Mutating a nanobody against ExbD

The starting design is a 120-residue nanobody that sets its CDR2 and CDR3 against a patch of helices and loops on its target, the biopolymer transporter ExbD from Sphingomonadaceae. All structures and outcomes here are computed predictions, untested by experiment.

Target sequence, possibly a single domain: MAMSTGGGGEDAPLSDINTTPLVDVMLGGQCAVFWNQSRVRSQELLQLAVDKLKTEIDRQGGPNAAGLTLPEAHIRGDVNSPYRCIGGTIFTMQQAGFARVGFISEPAPAGG

Starting nanobody: QVQLQESGGGLVQAGGSLRLSCAASGSISSIKTMGWYRQAPGKEREFVAGISRYGTTFYADSVKGRFTISRDNDTVYLQMNSLKPEDTAVYYCAAGLKPYVFRPRDMDYWGQGTQVTVSS

Predicted complex (target, then binder):
């Protein structure tokens, strides 16, 4: 009995995985901004965001690729993050060229 | 509205160089991408090179290493070196309002084109 369902179409791992590219930026105390757990300044954030967009576009086959999906940016911070820090970070990501930028407050850690 | 004005086209011998310019005017603060496209007789318009407002550049494989796109304020340039007869085409400048979008059908404004002819 030959059971060959592999190789073609959407596999279960792809259907179980969110394939939308996502960039997370973390806000810490005193308006600290973190990219991949490293503190960055606003000019560094801008360059990292631009580079990420380039990398994702190239990974998808270039700017003319059919079905090109630009990544979304999510800014994650706690409820005490000052509004000016949230707004400044959003502005920086928009200046890099992200069309979709959202703020997501982090839930309290589980398992207290 | 955005107006685009190309210049710099002409006749050149194979192996030569040309520099195209595209000046943008009007409501240019909304422009997110600019690029160069070309259309040879009997062929579809194809992407040549593009630049985002953030300085990121992209090139078609057929011109990589020979052409360089650059930007100075509202003017975008295409330096074309080592020109081949296959590069003969009408070259168009285009501008887009969406970031990192360079497909010809998705560009929002087009120039009138400038002829580049590369002779043997």

Numbering runs sequentially along each chain, without an antibody scheme. In CDR2, Tyr54 lies against the target's Val50, Gln95, Ala96 and Gly97. Thr56 touches target Lys54, to which the backbone of Thr57 hydrogen-bonds, and Phe58 spans target Lys54, Ile57 and Pro63. In CDR3, Tyr100 meets the target's Leu53, Ile57 and Gly97 and hydrogen-bonds to its Ala96 backbone, while Pro99 also touches Gly97. A target loop takes the remaining contacts, its Pro63 meeting the binder's Phe102 and its Asn64 meeting Arg103 and framework Phe47.

Each round mutates the template, meaning the best design so far, and is compared with it.

Round 1. Changing Phe58 to Ile and Tyr100 to Glu seems to hurt predicted binding badly. The variant cannot be placed reliably, so there are no new contacts to read. Both aromatic rings lay against target Ile57, and glutamate would bring a charge into largely nonpolar surroundings. Either change could be responsible, and the starting design remains the template.

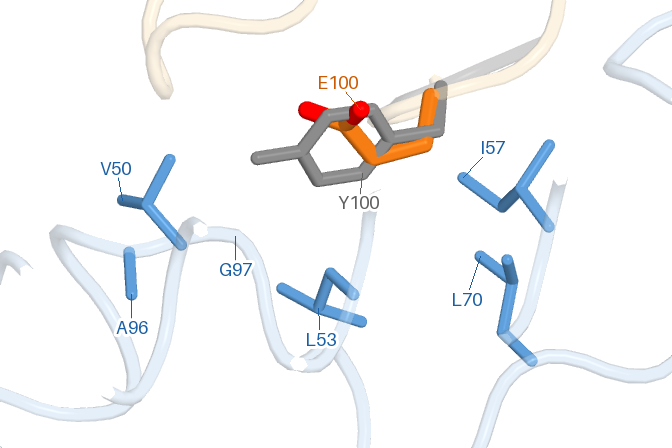
Tyr100 to Glu, laid onto the earlier pose near target Leu53, Ile57 and Ala96, with the old side chain gray, the new one orange and target residues blue. Throughout, dashed lines are the polar contacts of just the one model drawn; the text follows the consensus of the predictions, so the two can differ.

Round 2. Built from the same template, the variant with Phe58 to Leu and Arg103 to Ser is predicted to be much the weaker binder. Again no trustworthy arrangement emerges. Leucine lacks the flat face that Phe58 offered target Ile57 and Pro63, and serine has less to lay against target Asn64, so both sites may lose support.

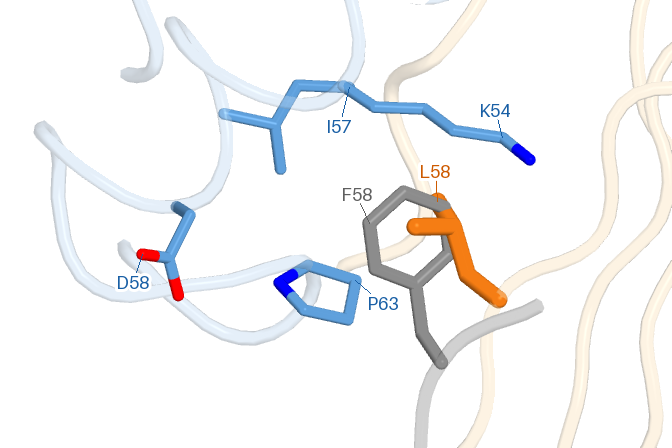
Phe58 to Leu, with target Lys54, Ile57, Asp58 and Pro63.

Round 3. The binder takes Tyr54 to His and Val101 to Tyr, and what follows is stronger predicted binding. His54 keeps target Val50, trades the Ala96 and Gly97 contacts for Leu46, and hydrogen-bonds to the Gln95 backbone, a natural role for a small polar ring. Where Val101 had no lasting contact, tyrosine reaches Leu68 and Leu70 in the target loop. Either gain could matter, and both mutations enter the template.

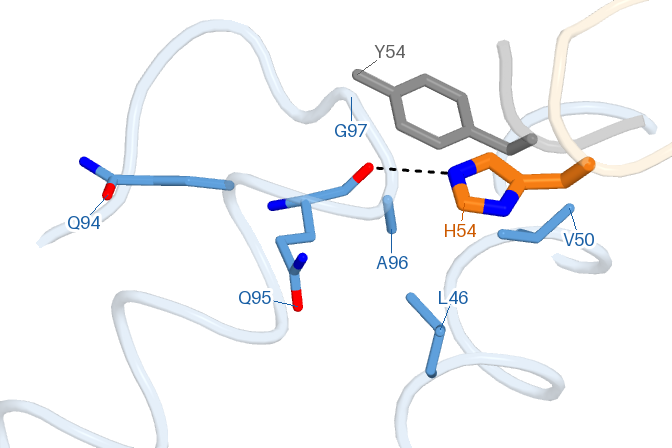
Tyr54 to His, with target Leu46, Val50 and Gln94 through Gly97.

Round 4. With Ser52 to Ala and Phe102 to Met, predicted affinity is greatly improved. Met102 still rests on target Pro63 and adds a hydrogen bond between their backbones, while Arg103 gives up its backbone bond to target Asn64. A flexible side chain may let the loops settle together. Position 52 holds no steady target contact before or after, but could shape CDR2, so methionine cannot take sole credit. Both are carried forward.

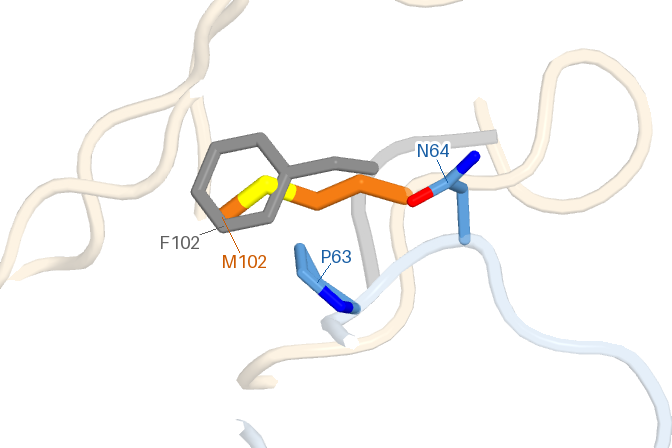
Phe102 to Met, with target Pro63 and Asn64.

Round 5. In silico, Thr56 to Val with Tyr100 to Gly lowers predicted affinity relative to the new template. Val56 adds target Val50 to its Lys54 contact. Glycine, however, only grazes the site where Tyr100, by now also touching target Leu70, filled space and bonded to Ala96. Neighboring binder residues pick up contacts, including a bond from Tyr101 to the target's Leu70 backbone, but these apparently cannot replace the ring. Neither mutation is kept.

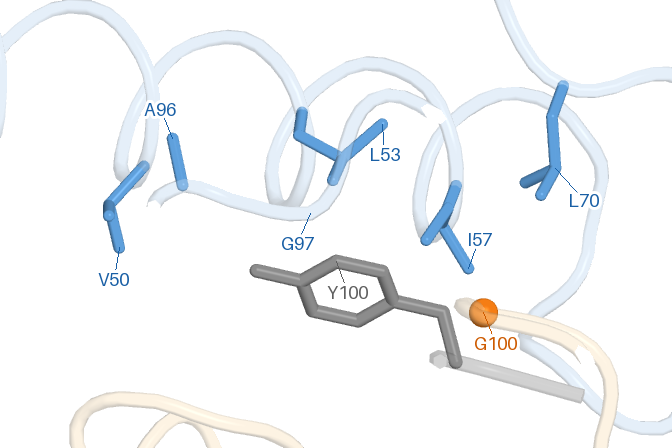
Tyr100 to Gly, with target Val50, Leu53, Ile57, Leu70, Ala96 and Gly97.

Round 6. The short version for Tyr100 to Leu and Tyr101 to Asp is that binding is predicted to be worse. Leu100 retains target Leu53 and Gly97 but loses Ile57, Leu70 and the Ala96 bond. Asp101, short and charged, scarcely reaches the target's Leu68 and Leu70. His54 also shifts from target Val50 toward Gln95. Thinner coverage of the nonpolar surface is a plausible cause, and the template stands.

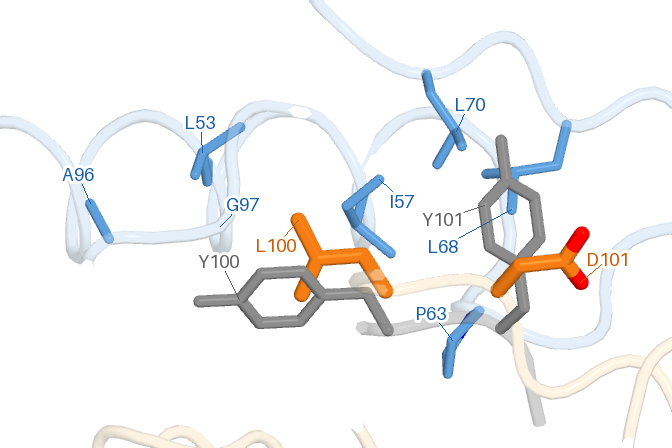
Tyr100 to Leu and Tyr101 to Asp, with target residues including Leu53, Ile57, Leu68 and Leu70.

Round 7. Mutating Phe58 to Leu and Tyr101 to Ile appears to set predicted binding far back. The model finds no dependable placement. Both replacements are hydrophobic, which suggests that oiliness alone is insufficient: ring shape or reach may matter against target Ile57 and Pro63, against Leu68 and Leu70, or at both sites.

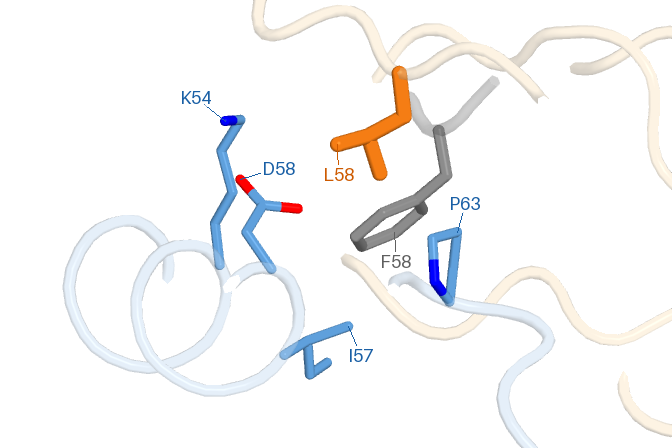
Phe58 to Leu, with target Lys54, Ile57, Asp58 and Pro63.

Round 8. Adding Thr56 to Ile and Tyr100 to Arg to the template gives a far weaker binder in the prediction. Ile56 touches target Val50 and Lys54. Arg100 mimics tyrosine surprisingly well, keeping target Leu53, Ile57, Leu70 and the Ala96 bond. But His54 loses target Val50, and both Pro99 and position 100 lose Gly97. Placing a charge among hydrophobic side chains may cost more than the contacts reveal.

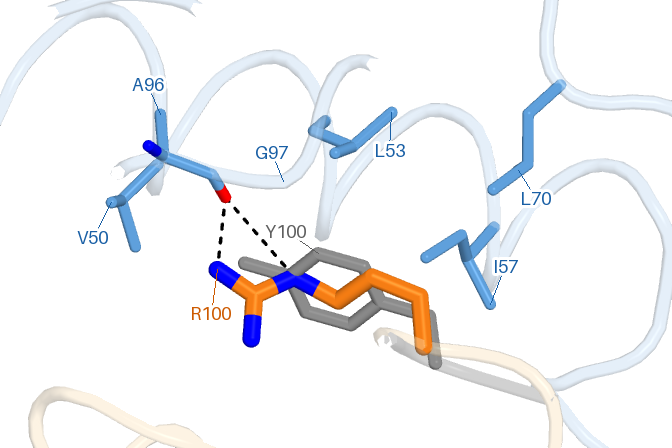
Tyr100 to Arg, with target residues including Leu53, Ile57, Leu70 and Ala96.

Round 9. The binder is changed by Met102 to Leu and Arg103 to Leu, and computed binding is severely impaired. Leu102 keeps both the contact and the backbone bond with target Pro63, and Leu103 still touches target Asn64. Only Pro99's contact with target Gly97 disappears, so the contacts hardly explain a drop this large.

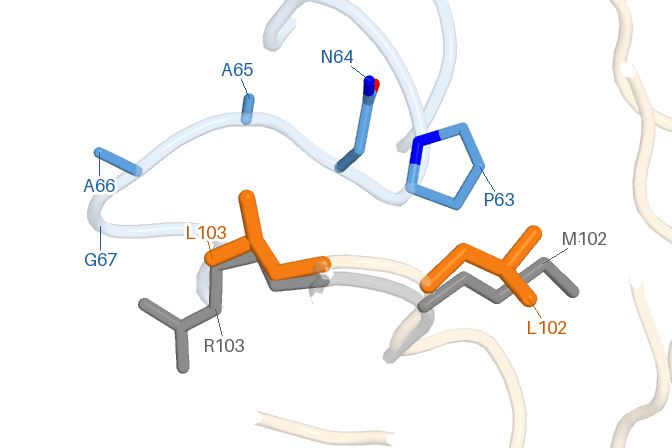
Met102 to Leu and Arg103 to Leu, with the target loop from Pro63 to Gly67.

Round 10. For His54 to Phe with Tyr100 to Gly, expected affinity is heavily compromised. No credible complex is obtained. Phenylalanine has no side-chain donor for the target's Gln95 backbone, and glycine has none for Ala96, nor any bulk for Leu53 and Ile57. Losing both anchors at this helix end may be too much.

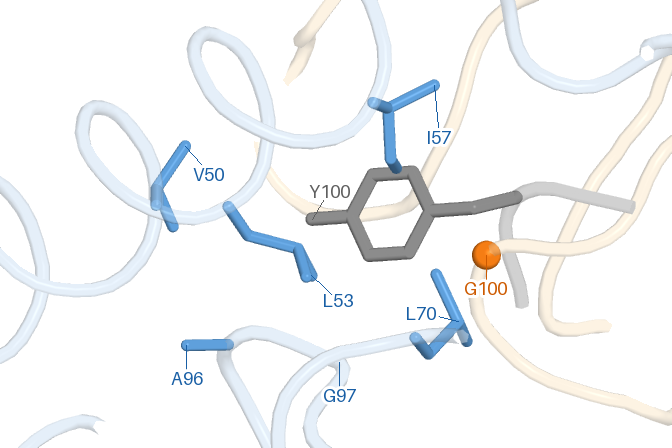
Tyr100 to Gly, with target Val50, Leu53, Ile57, Leu70, Ala96 and Gly97.

Round 11. Modelled affinity falls far below the template's with His54 to Phe and Tyr100 to Val. Here the contacts can be read. Phe54 lies against target Leu46, Val50 and Gln95, while Val100 reaches only Ile57 and Leu70. The bonds to the target's Gln95 and Ala96 backbones are both gone, suggesting that this spot wants polar partners as well as nonpolar cover.

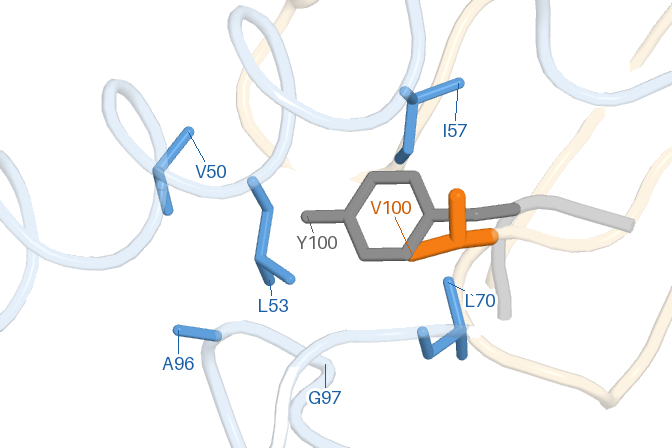
Tyr100 to Val, with target residues including Leu53, Ile57, Leu70 and Ala96.

Round 12. In short, the variant with Arg53 to Leu and Thr56 to Val is predicted to bind better. The binder's Arg53 had no stable contact, and its leucine only brushes target Gln95, Ala96 and Gly97. Val56 meets target Lys54 as threonine did, perhaps suiting the lysine's hydrocarbon stem. His54 gains target Ala96 and Arg103 gains Ala65, while Pro99 loses Gly97. These small shifts leave the cause uncertain. Both mutations join the template.

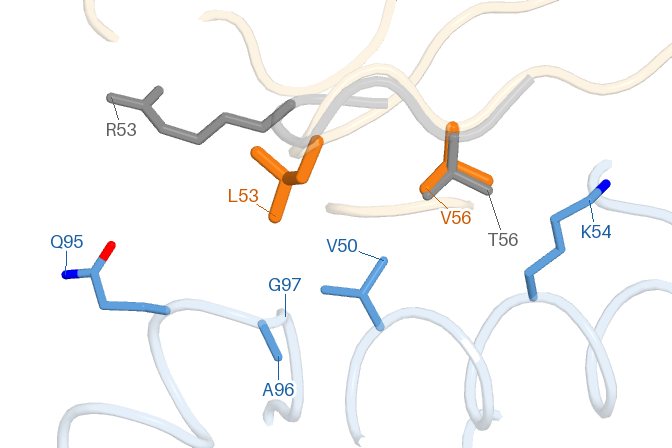
Arg53 to Leu and Thr56 to Val, with target Val50, Lys54, Gln95, Ala96 and Gly97.

Round 13. The combination of Val56 to Ile and Phe58 to Ile seems to damage predicted binding greatly. Ile56 adds target Val50, but Ile58 holds only Pro63, letting go of Lys54 and Ile57. Thr57 also loses its backbone bond to target Lys54. The phenyl ring may be what keeps this stretch of CDR2 seated on the helix.

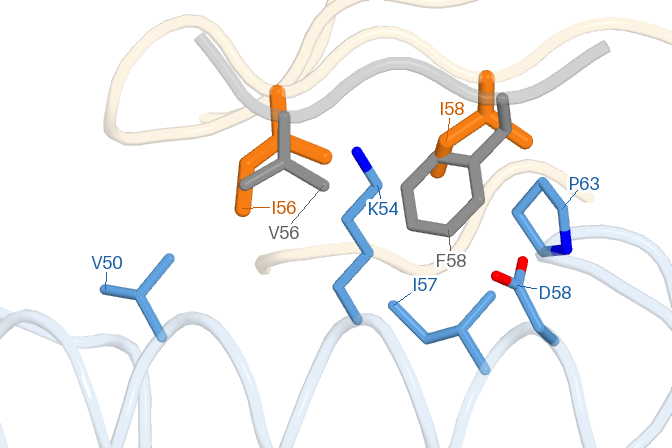
Val56 to Ile and Phe58 to Ile, with target Val50, Lys54, Ile57, Asp58 and Pro63.

Round 14. Made from that same template, the variant with Phe58 to Asn and Tyr100 to Leu is expected to bind far more weakly. Its position on the target is unresolved. As in round 1, both rings flanking target Ile57 are removed, and a small polar asparagine is probably poor cover for Ile57 and Pro63.

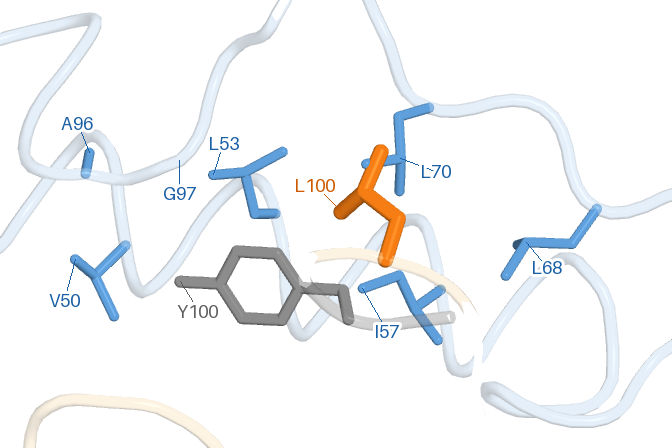
Tyr100 to Leu, laid onto the earlier pose, with target residues including Leu53, Ile57, Leu70 and Ala96.

Round 15. The binder receives Thr57 to Pro and Phe58 to Ile, and a large loss of predicted binding follows. Pro57 has no lasting contact, so the backbone bond to target Lys54 is gone. Proline lacks an amide hydrogen and constrains the chain, though that bond also vanished in round 13 without it. Ile58 again holds only target Pro63, and His54 slips off target Leu46.

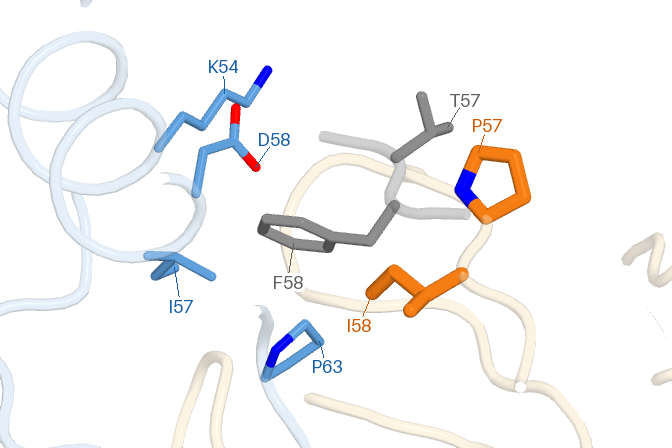
Thr57 to Pro and Phe58 to Ile, with target Lys54, Ile57, Asp58 and Pro63.

Round 16. With Tyr101 to Phe and Met102 to Phe, computed affinity is reduced. Phe101 still covers target Leu68 and Leu70 but lacks the hydroxyl for the Leu70 backbone bond that tyrosine makes in this template. Phe102 preserves methionine's interactions with target Pro63, so that backbone bond does not require methionine. Arg103 loses target Ala65. The missing hydroxyl is a plausible cause, though it is not tested alone.

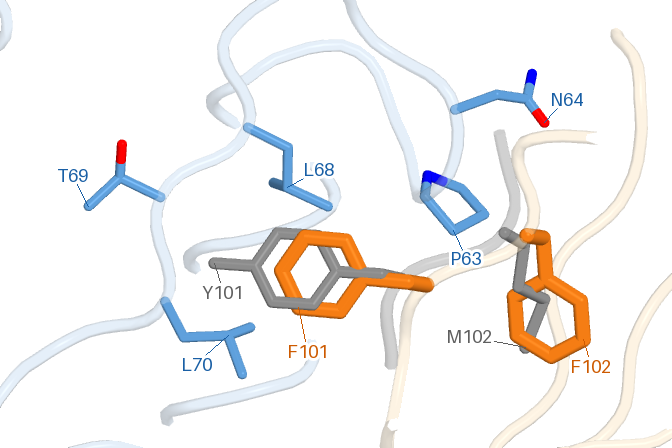
Tyr101 to Phe and Met102 to Phe, with target Pro63, Asn64, Leu68, Thr69 and Leu70.

Round 17. Tyr100 to Met with Arg103 to Tyr drops predicted affinity far below the template's. Met100 keeps target Leu53, Ile57 and Leu70 but loses Gly97 and the Ala96 bond, and His54 leaves Ala96 too. Arg103 had come to lie along target Asn64, Ala65 and Ala66, bonding to the Ala66 backbone; Tyr103 touches only Asn64. Each mutation thus removes a backbone anchor, and either loss could be costly.

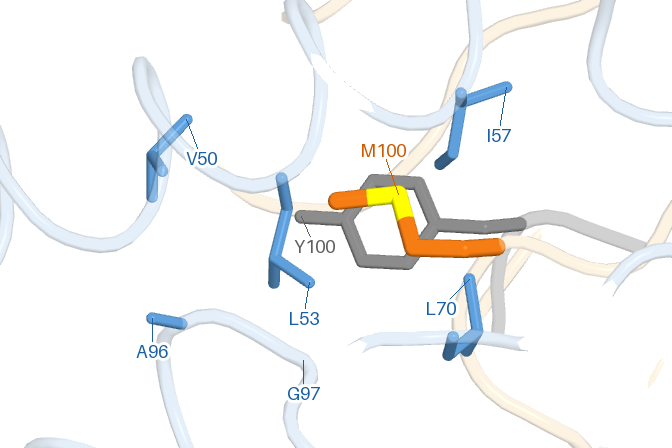
Tyr100 to Met, with target residues including Leu53, Ile57, Leu70 and Ala96.

Round 18. The upshot of the binder's Leu53 to Tyr and Met102 to Phe is much worse predicted binding. Tyr53 gains a hydrogen bond to the target's Gln95 backbone, and Phe102 keeps the interactions with Pro63. Arg103 exchanges its contact with target Ala65 for a backbone bond to Asn64. The contacts do not account for the decline, a reminder that added hydrogen bonds need not raise predicted affinity.

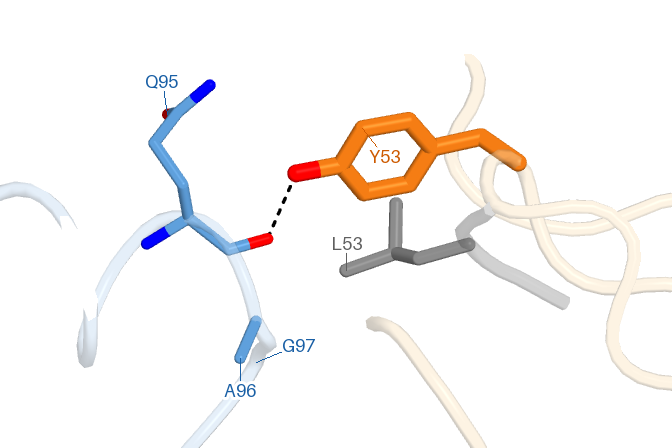
The binder's Leu53 to Tyr, with target Gln95, Ala96 and Gly97.

Round 19. Changing Val56 to Arg and Tyr101 to Thr looks very harmful to predicted binding. The variant has no convincing docked position. Arginine would put a positive charge beside target Lys54, and threonine is probably too short to cover target Leu68 and Leu70. Neither mutation is kept.

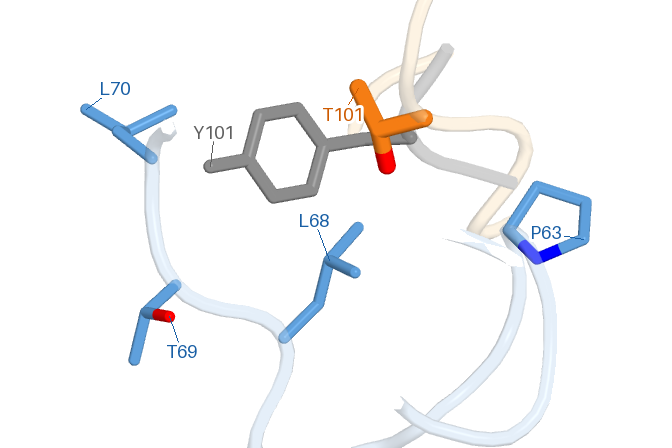
Tyr101 to Thr, with target Pro63, Leu68, Thr69 and Leu70.

The best design overall is the template from round 12, carrying Ser52 to Ala, Arg53 to Leu, Tyr54 to His, Thr56 to Val, Val101 to Tyr and Phe102 to Met. It is predicted to bind far better than the start, with a confidently modelled interface.

Final sequence: QVQLQESGGGLVQAGGSLRLSCAASGSISSIKTMGWYRQAPGKEREFVAGIALHGVTFYADSVKGRFTISRDNDTVYLQMNSLKPEDTAVYYCAAGLKPYYMRPRDMDYWGQGTQVTVSS

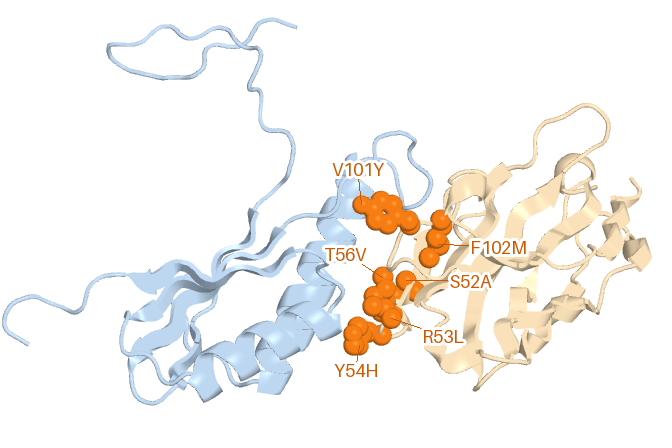
The final complex, with the target pale blue, the binder pale orange and side chains that differ from the start as orange spheres.

What the predictions favor on this target is nonpolar cover combined with hydrogen bonds to exposed backbone, although paired mutations make each assignment an inference. The core appears to be the binder's Phe58 and Tyr100, flanking target Ile57. Position 58 wants a flat ring reaching from target Lys54 to Pro63, and position 100 a ring that covers target Leu53 and Leu70 while donating to the Ala96 backbone. Every variant replacing either fares worse.

Around that core, the predictions favor His54 for the target's Gln95 backbone and Tyr101 for its Leu68 and Leu70, both rings with a polar group. Flexible Met102 and long, polar Arg103 suit the target loop from Pro63 to Ala66. Small, uncharged Val56 and the backbone of Thr57 serve target Lys54, while Ala52 and the binder's Leu53 come with predicted gains despite little direct contact. The changes to avoid are shrinking the aromatics at 58, 100 and 101, stripping the donors from 54, 100, 101 and 103, and putting charges against the nonpolar patch or beside target Lys54.